# Side-chain substitutions in a minibinder against a JAB domain-containing protein

This site on a JAB domain-containing protein posed a problem of mixed chemistry. It combined an exposed hydrophobic helix, a pocket lined with acids and histidines, and a loop bearing both charged and aromatic groups. A 77-residue minibinder had to cover the nonpolar surface while offering partners to the polar groups nearby.

Target sequence: MKIAVAADQTEKLVAALGRAGIKETGGQLFGEQLAPSIFRVTELTVQSRPGTFARFVVDLLQAAKDAARFFERTERHYTRYNYIGEWHSHPSFAVQPSGPDVAAMRGIVRDSRFAGSFAVLMIVRLDAAMLTAGAWVFDPQGAEHPVTLEVES

Starting design: MFNGEDGKVRAFLSDRVLPIPKGEERKKMEKIKKEVEEEMPGVEIEFNEDDTVVIVFDSLEDMFNFEEVVLEVVKRH

Predicted structure:
Amino acid sequence: MKIAVAADQTEKLVAALGRAGIKETGGQLFGEQLAPSIFRVTELTVQSRPGTFARFVVDLLQAAKDAARFFERTERHYTRYNYIGEWHSHPSFAVQPSGPDVAAMRGIVRDSRFAGSFAVLMIVRLDAAMLTAGAWVFDPQGAEHPVTLEVES
Amino acid sequence: MFNGEDGKVRAFLSDRVLPIPKGEERKKMEKIKKEVEEEMPGVEIEFNEDDTVVIVFDSLEDMFNFEEVVLEVVKRH
């Protein structure tokens, strides 16, 4: 599998990491299937993180709104434009999935409500304006594989 | 990629992306979840064992109505 992050989304990502500093941040990945195992991230979201339980529900709703806006903008062409996965930063840790990261991604792809064939986790780190990134694909059978990731500029 | 032809709106987030409340705040969240599901049968919120949260709306219309309901429910807590 190959994943390419569009140049405008790479700029969005770097800006979000710069604003977050040493704080972890993350969001959703949406994009286009270019070929059977080739995808391009065309919409990367930056998830608001709550300070209270009331804000948590509002921020969860915002995540659903982000998905709905993507599908509206892509005219609900689900066979070409869809959810790809999620991303988060490791500002002080290796660009590798932790045990909890793996468990969470497996939980998502196995959830009967997911109704999808895979999900990608992208992990990123920004050190003095240098972006390091990695990606892993998860399927409902429990497979976890590193993917070829290209960050376009 | 998932099948969106059912008209539903979905979001799945790990705790890493959207930190899930713990302890007493988690209990408040579970009560809100129950009340929302009782008031809006077309909305499902689930906190999974693998530290993920999911929200599913049966339709865009249910999602648009949700904000008003969630604000009222949150005021009760």

The structures were computed, and every effect on binding was judged from a model's assessment of the interface, not from measurement.

In the starting model, the binder's first strand lay between the target's helix around A64 and its loop around R113. The binder loop carrying S14 and R16 reached into the polar pocket at target E86, H88 and D101, while the binder's helices covered target F53, F56 and L61. Each variant was built on the best design so far and compared with it.

## The two helices and the first strand

K28Y was predicted to destabilize the complex severely. Binder K28, in the first helix, had rested against target F53, but the variant could not be placed on the target with confidence. A rigid ring may have fitted less easily than a flexible chain, though no reliable contacts were available to test that idea.

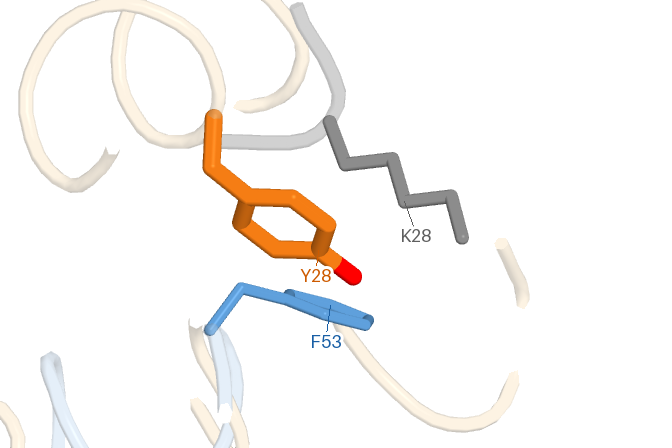
K28Y near target F53, with the variant laid onto the earlier pose; in the close-ups, the old side chain is gray, the new one orange and target residues blue. Here and below, any dashes link polar atoms that lie close in one sampled model; the text follows the consensus of the predictions, so the two can differ.

L13A lowered predicted affinity. In the binder's first strand, leucine had lain against target Q28 and A63, whereas alanine only grazed E86 and I108. A methyl group probably left too much of that space empty, and new contacts from binder M1 and V9 did not make up for it.

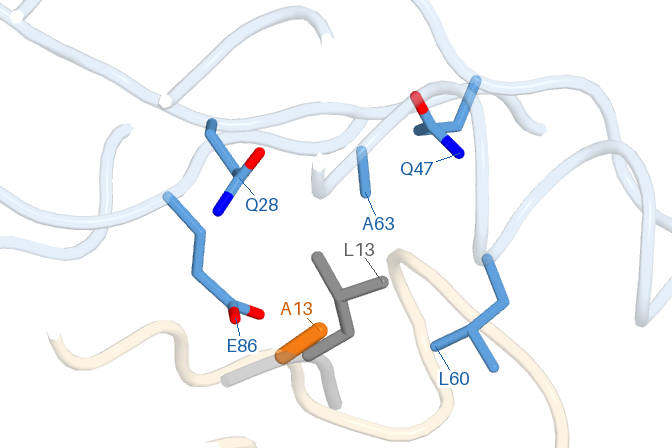
L13A among target Q28, Q47, L60, A63 and E86.

N48H/E67W gave a predicted loss. On the binder's second strand, histidine kept the asparagine's hydrogen bond to target D111 but lost the one to R113. In the second helix, tryptophan still touched target L61 and K65 but could not reproduce the glutamate's salt bridge to K65. Either missing polar interaction could have contributed.

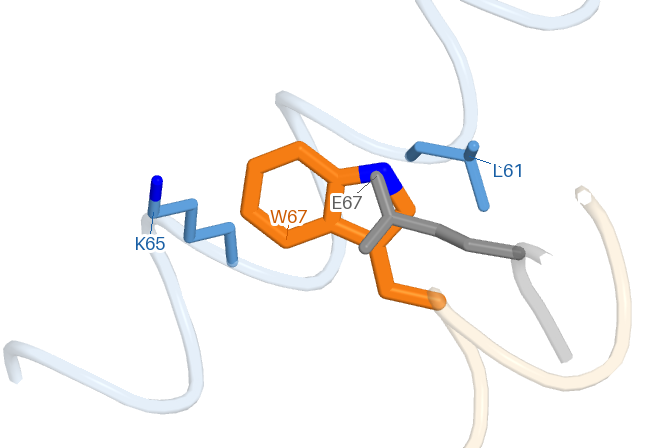
E67W beside target L61 and K65.

V9I/K28Q was predicted to be tolerated, with no advantage. The larger isoleucine extended the first strand's contact from target A64 to A68, while glutamine had no consistent contact with F53. These effects may have been small or may have cancelled, and the starting design remained the best design so far.

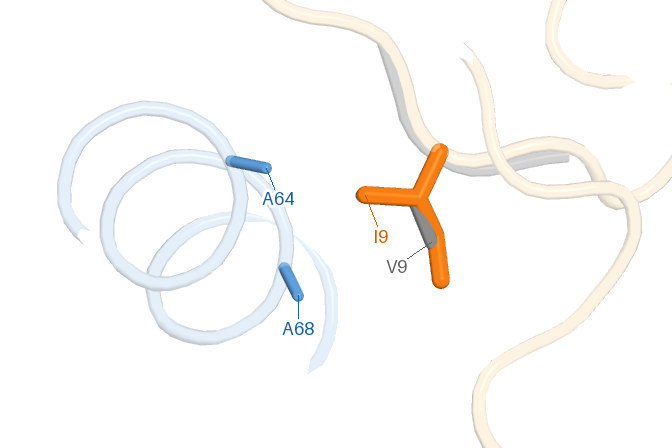
V9I against target A64 and A68.

## The arginine loop and the binder's N-terminus

E46D was predicted to stabilize the complex and was carried forward. The glutamate on the binder's second strand had simply lain against target R113, while aspartate kept that contact and added a salt bridge. Since the charge was unchanged, the likely benefit was geometric, with a side chain one methylene shorter placing its carboxylate closer to the guanidinium group.

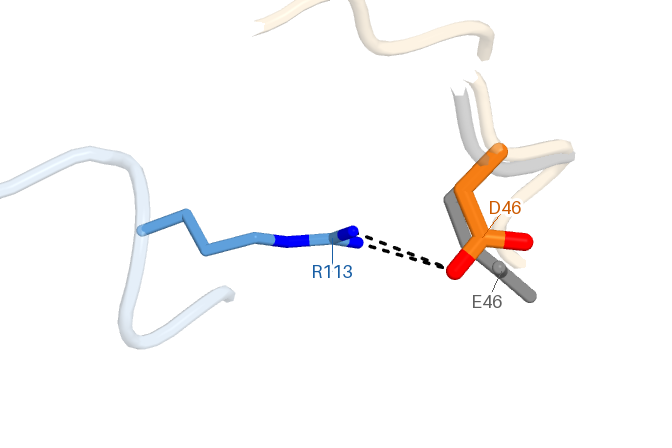
E46D beside target R113.

F2N/V53L left predicted affinity about the same. Binder F2 only brushed target Y78, N82 and A115 in the best design so far, so asparagine had little to give up. On the third strand, leucine met target F56 and L60 as valine had. Hydrogen bonds from binder N3 to target A115 and from binder N48 to target D111 disappeared without evident net cost.

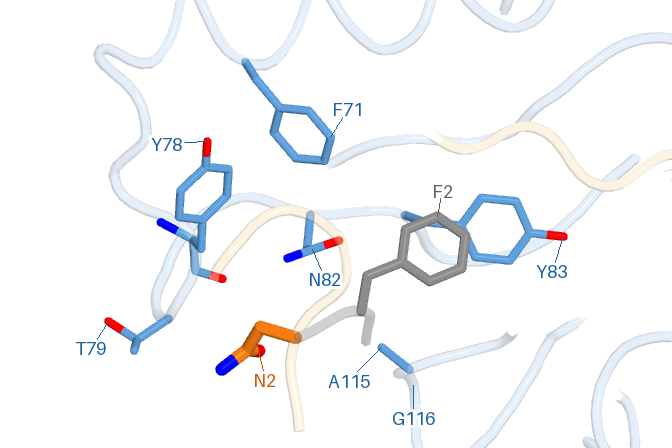
F2N near target Y78, N82 and A115.

R10Y/E44I produced a large predicted loss. Binder R10 had hydrogen-bonded to the backbone of target R113 and touched A115, whereas tyrosine merely leaned on R113. Isoleucine at binder position 44 lost the glutamate's salt bridge to that arginine, and binder V9 and A11 lost contacts with the target helix. Disturbing the first strand while making this polar patch more hydrophobic may explain the loss, but neither substitution was tested alone.

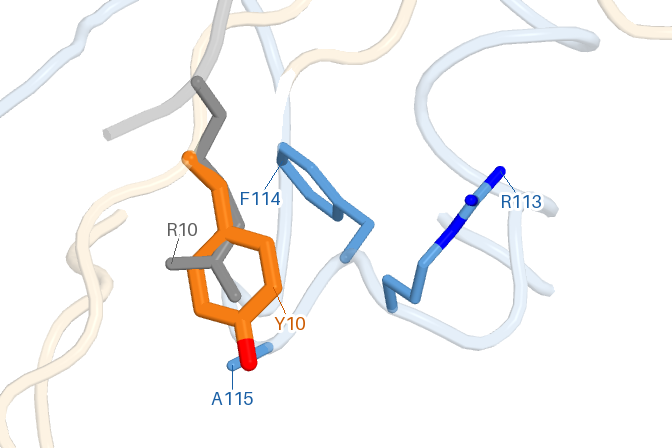
R10Y beside target R113, F114 and A115.

## Around the polar pocket

K28R/D51Y was predicted to be highly damaging. Binder K28 had touched target F53, and binder D51, on the third strand, had touched target A104. No dependable binding arrangement emerged for the variant. Replacing a small acid with a bulky ring was the more drastic chemical change, but this pair alone could not establish the cause.

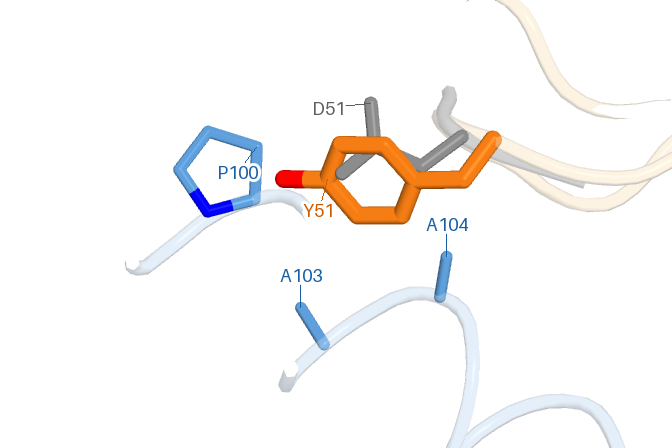
D51Y near target P100, A103 and A104.

S14Y sharply lowered predicted affinity. Binder S14 had hydrogen-bonded to target E86 through both its backbone and its hydroxyl. Tyrosine gave up E86, reached H88 and A104, and hydrogen-bonded to D101, while binder F12 lost its contact with target R113. The new interactions looked reasonable in isolation, but the large ring probably displaced a loop that serine had seated closely.

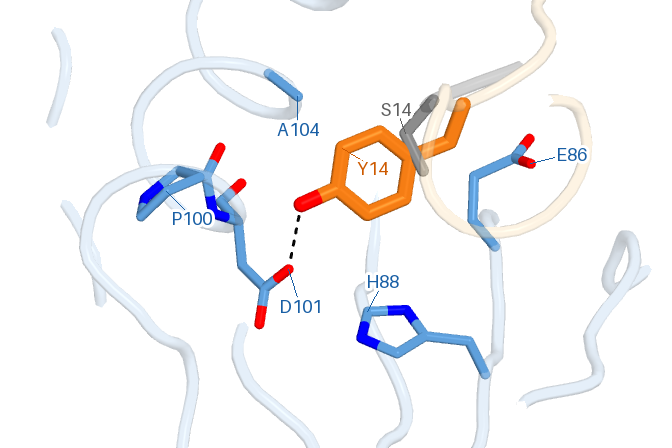
S14Y among target E86, H88, D101 and A104.

## The hydrophobic helix and the adjoining edge

A11L/K28R gave a predicted gain and, added to E46D, became the best design so far. On the first strand, alanine had touched target A63 and A64, while leucine settled against A64. Arginine preserved the lysine's contact with target F53. Elsewhere, binder M1 gained a backbone hydrogen bond with target S117, and binder V9 shifted from target A64 to F71.

Leucine may have filled the space over the helix's small alanines more fully, but the credit belonged to the pair. The presence of K28R here also made D51Y the likelier source of the earlier predicted loss.

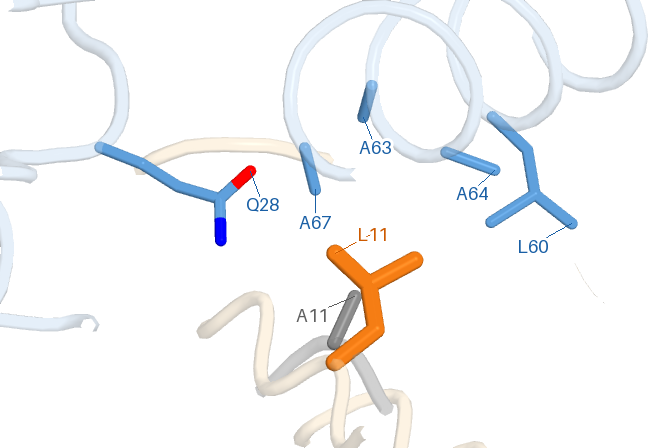
A11L near target Q28, L60, A63, A64 and A67.

F2Q/T52V made no appreciable difference to predicted affinity. Binder F2 now occupied a broad patch that included target F39, Y81, I84 and F118. Glutamine instead met Y83 and F114 and hydrogen-bonded to the backbone of G116. On the third strand, valine contacted target G107 and I108, where threonine had only skimmed I108. Neither rearrangement was kept.

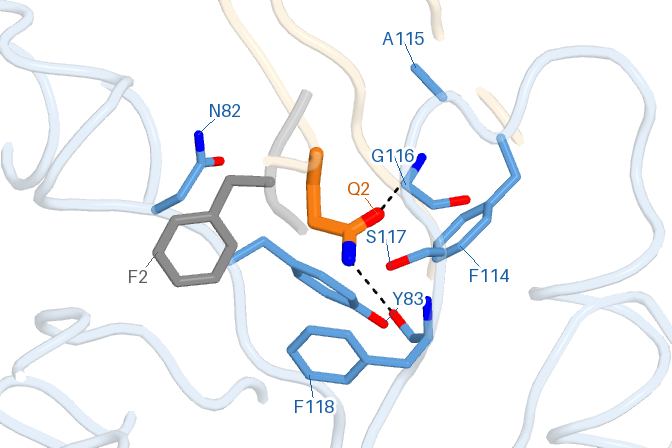
F2Q near target Y83, F114, G116 and F118.

M29F/V53L was predicted to be neutral. Phenylalanine in the binder's first helix retained the methionine's contacts with target F53 and F56 and also reached L60. Binder residue 53 moved from target F56 to L60, while binder I55 lost L60. The larger side chains seemed to redistribute the hydrophobic contact without improving it.

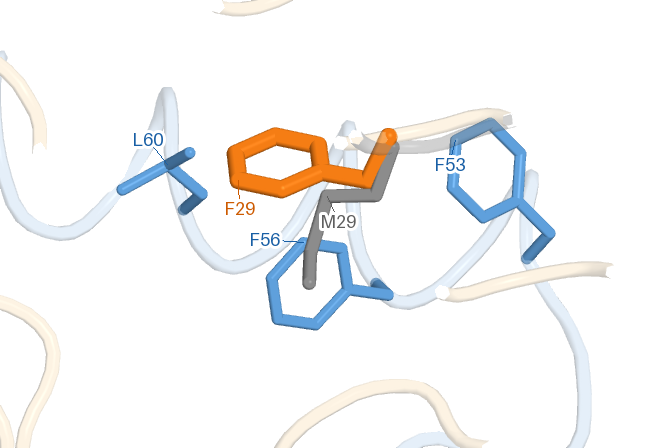
M29F against target F53, F56 and L60.

## Charged side chains and the second helix

R16N/E44D left the complex about as stable in the prediction. Binder R16 had formed salt bridges with target E24 and D101, whereas asparagine hydrogen-bonded to D101 and stayed against H88. Aspartate at binder position 44 lost steady contact with target R113. Shortening an acid had helped at position 46, but here it apparently left the charge out of reach. The contacts did not explain why losing these salt bridges cost so little, although the result suggested that the missing E44 bridge alone did not account for R10Y/E44I.

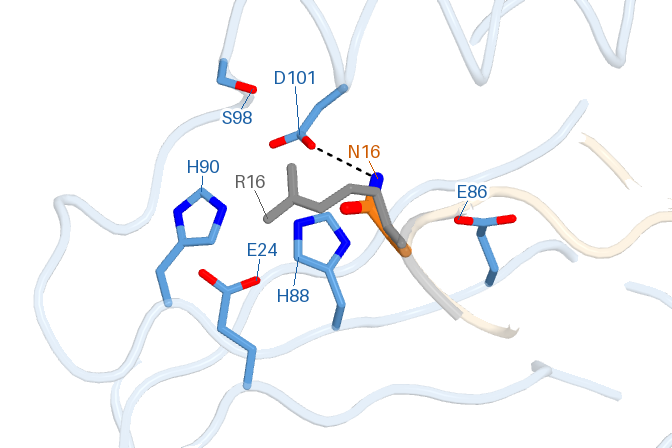
R16N near target E24, H88 and D101.

F66E was predicted to destabilize the complex strongly. Binder F66, in the second helix, had covered target L61 and A64. Glutamate made no lasting target contact, and the binder adopted a different pose. A carboxylate is costly to bury against nonpolar side chains, and removing the ring may also have disturbed the binder's own core.

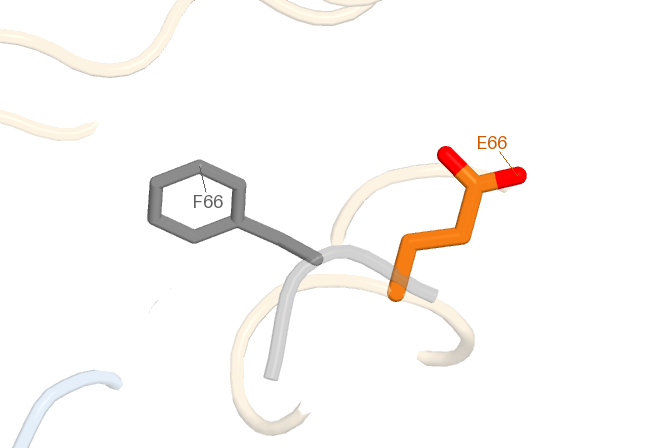
F66E, with the old binder laid onto the new pose and no target residue close enough to draw.

## The periphery of the interface

F2Q, this time alone, was predicted to be tolerated. Glutamine exchanged the ring's broad patch for a contact with target F114, and binder N3 gained a hydrogen bond to target N82. Together with the other position 2 variants, this suggested that the N-terminus could rearrange at little cost.

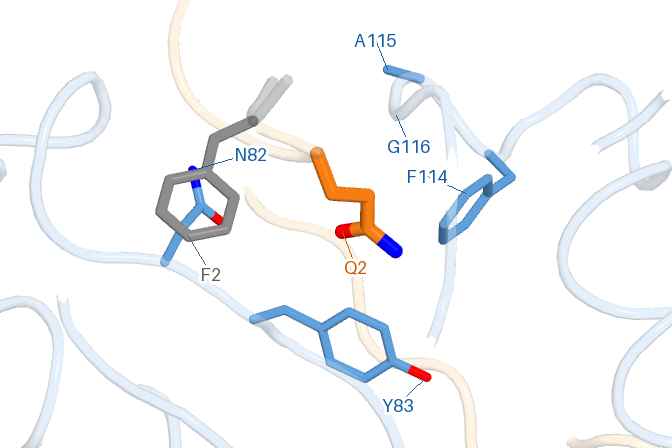
F2Q near target N82, F114 and A115, with the old binder laid onto the new pose.

F64M brought neither a predicted gain nor a loss. Phenylalanine in the binder's second helix had rested on target A68 and E72, while methionine made only glancing contact with those residues and R76. Unlike its neighbor F66, this ring lay over a partly charged surface and appeared to contribute little.

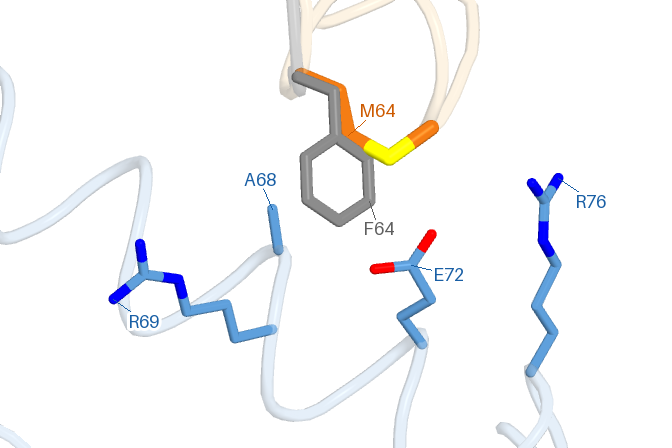
F64M near target A68, E72 and R76.

E25R/F64I also left predicted affinity essentially unchanged. Arginine in the binder's first helix kept the glutamate's contact with target F53 and added a hydrogen bond to the backbone of G51. Isoleucine retained target E72 but lost A68. Even with a charge reversal and a new hydrogen bond, the pair offered no net benefit.

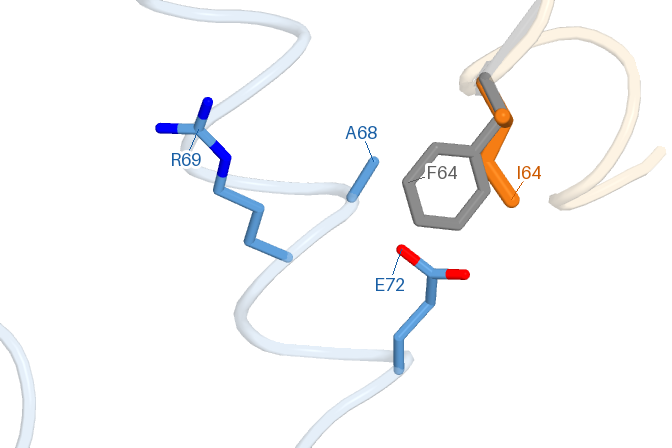
F64I near target A68, R69 and E72.

E25A was neutral in the prediction. Alanine scarcely reached target F53, which the glutamate had lain against. Binder P21, R28, M29 and I32 also surrounded that ring, probably making the contribution from position 25 dispensable.

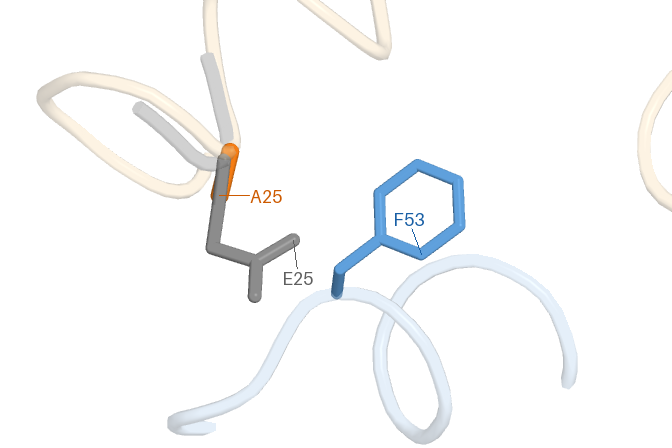
E25A beside target F53.

M1L had no clear effect on predicted affinity. Binder M1 had hydrogen-bonded through its backbone to target S117, whereas leucine only brushed A115 and G116. The same bond had vanished in several other neutral variants, making it an unlikely explanation for the predicted gain from A11L/K28R.

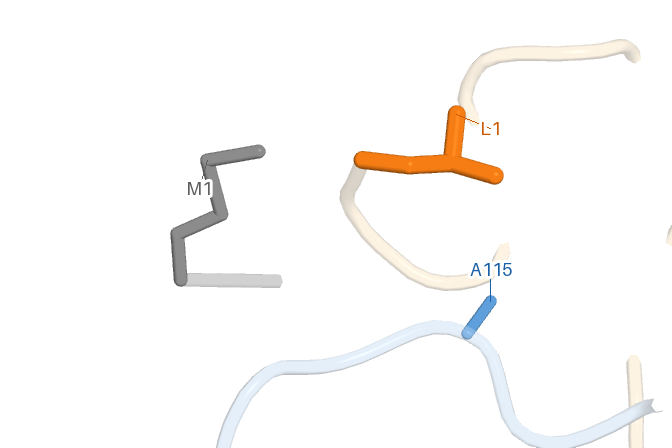
M1L near target A115, with the old binder laid onto the new pose.

## The complex as a whole

The best design overall carried A11L/K28R/E46D. Its interface was modelled with confidence, and its predicted affinity was far higher than that of the starting design.

Final design: MFNGEDGKVRLFLSDRVLPIPKGEERKRMEKIKKEVEEEMPGVEIDFNEDDTVVIVFDSLEDMFNFEEVVLEVVKRH

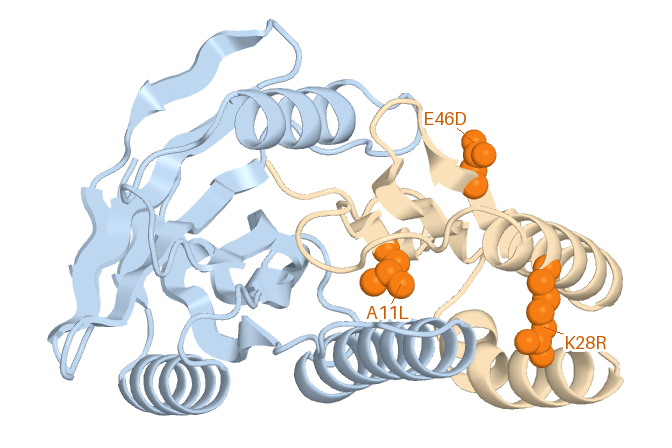
The whole final complex, with the target pale blue, the binder pale orange and the side chains changed by A11L/K28R/E46D shown as orange spheres.

## What the target asks of a binder

The predictions favored nonpolar coverage of the target's hydrophobic helix, with binder L13 against target Q28 and A63 and binder F66 over target L61 and A64. Trimming the former to alanine or giving the latter a charge was predicted to be damaging. Leucine at binder position 11 and arginine at 28, beside target F53, were favored as a pair, whereas tyrosine at 28 was strongly disfavored.

At the polar sites, the predictions favored precise reach, with a small serine at binder position 14 for target E86 and aspartate at 46 for target R113. Tyrosine at 14 was one to avoid. Evidence from paired substitutions also supported retaining binder R10, N48, D51 and E67 and keeping position 44 acidic, rather than introducing aromatic or hydrophobic side chains there.

Binder positions 1, 2, 25 and 64 accepted the replacements tried without a predicted gain or loss, and the R16 salt bridges appeared replaceable in the one pairing tested. Overall, the predictions favored a well-filled hydrophobic center flanked by polar groups of the right length, with little reward for added contacts at the periphery.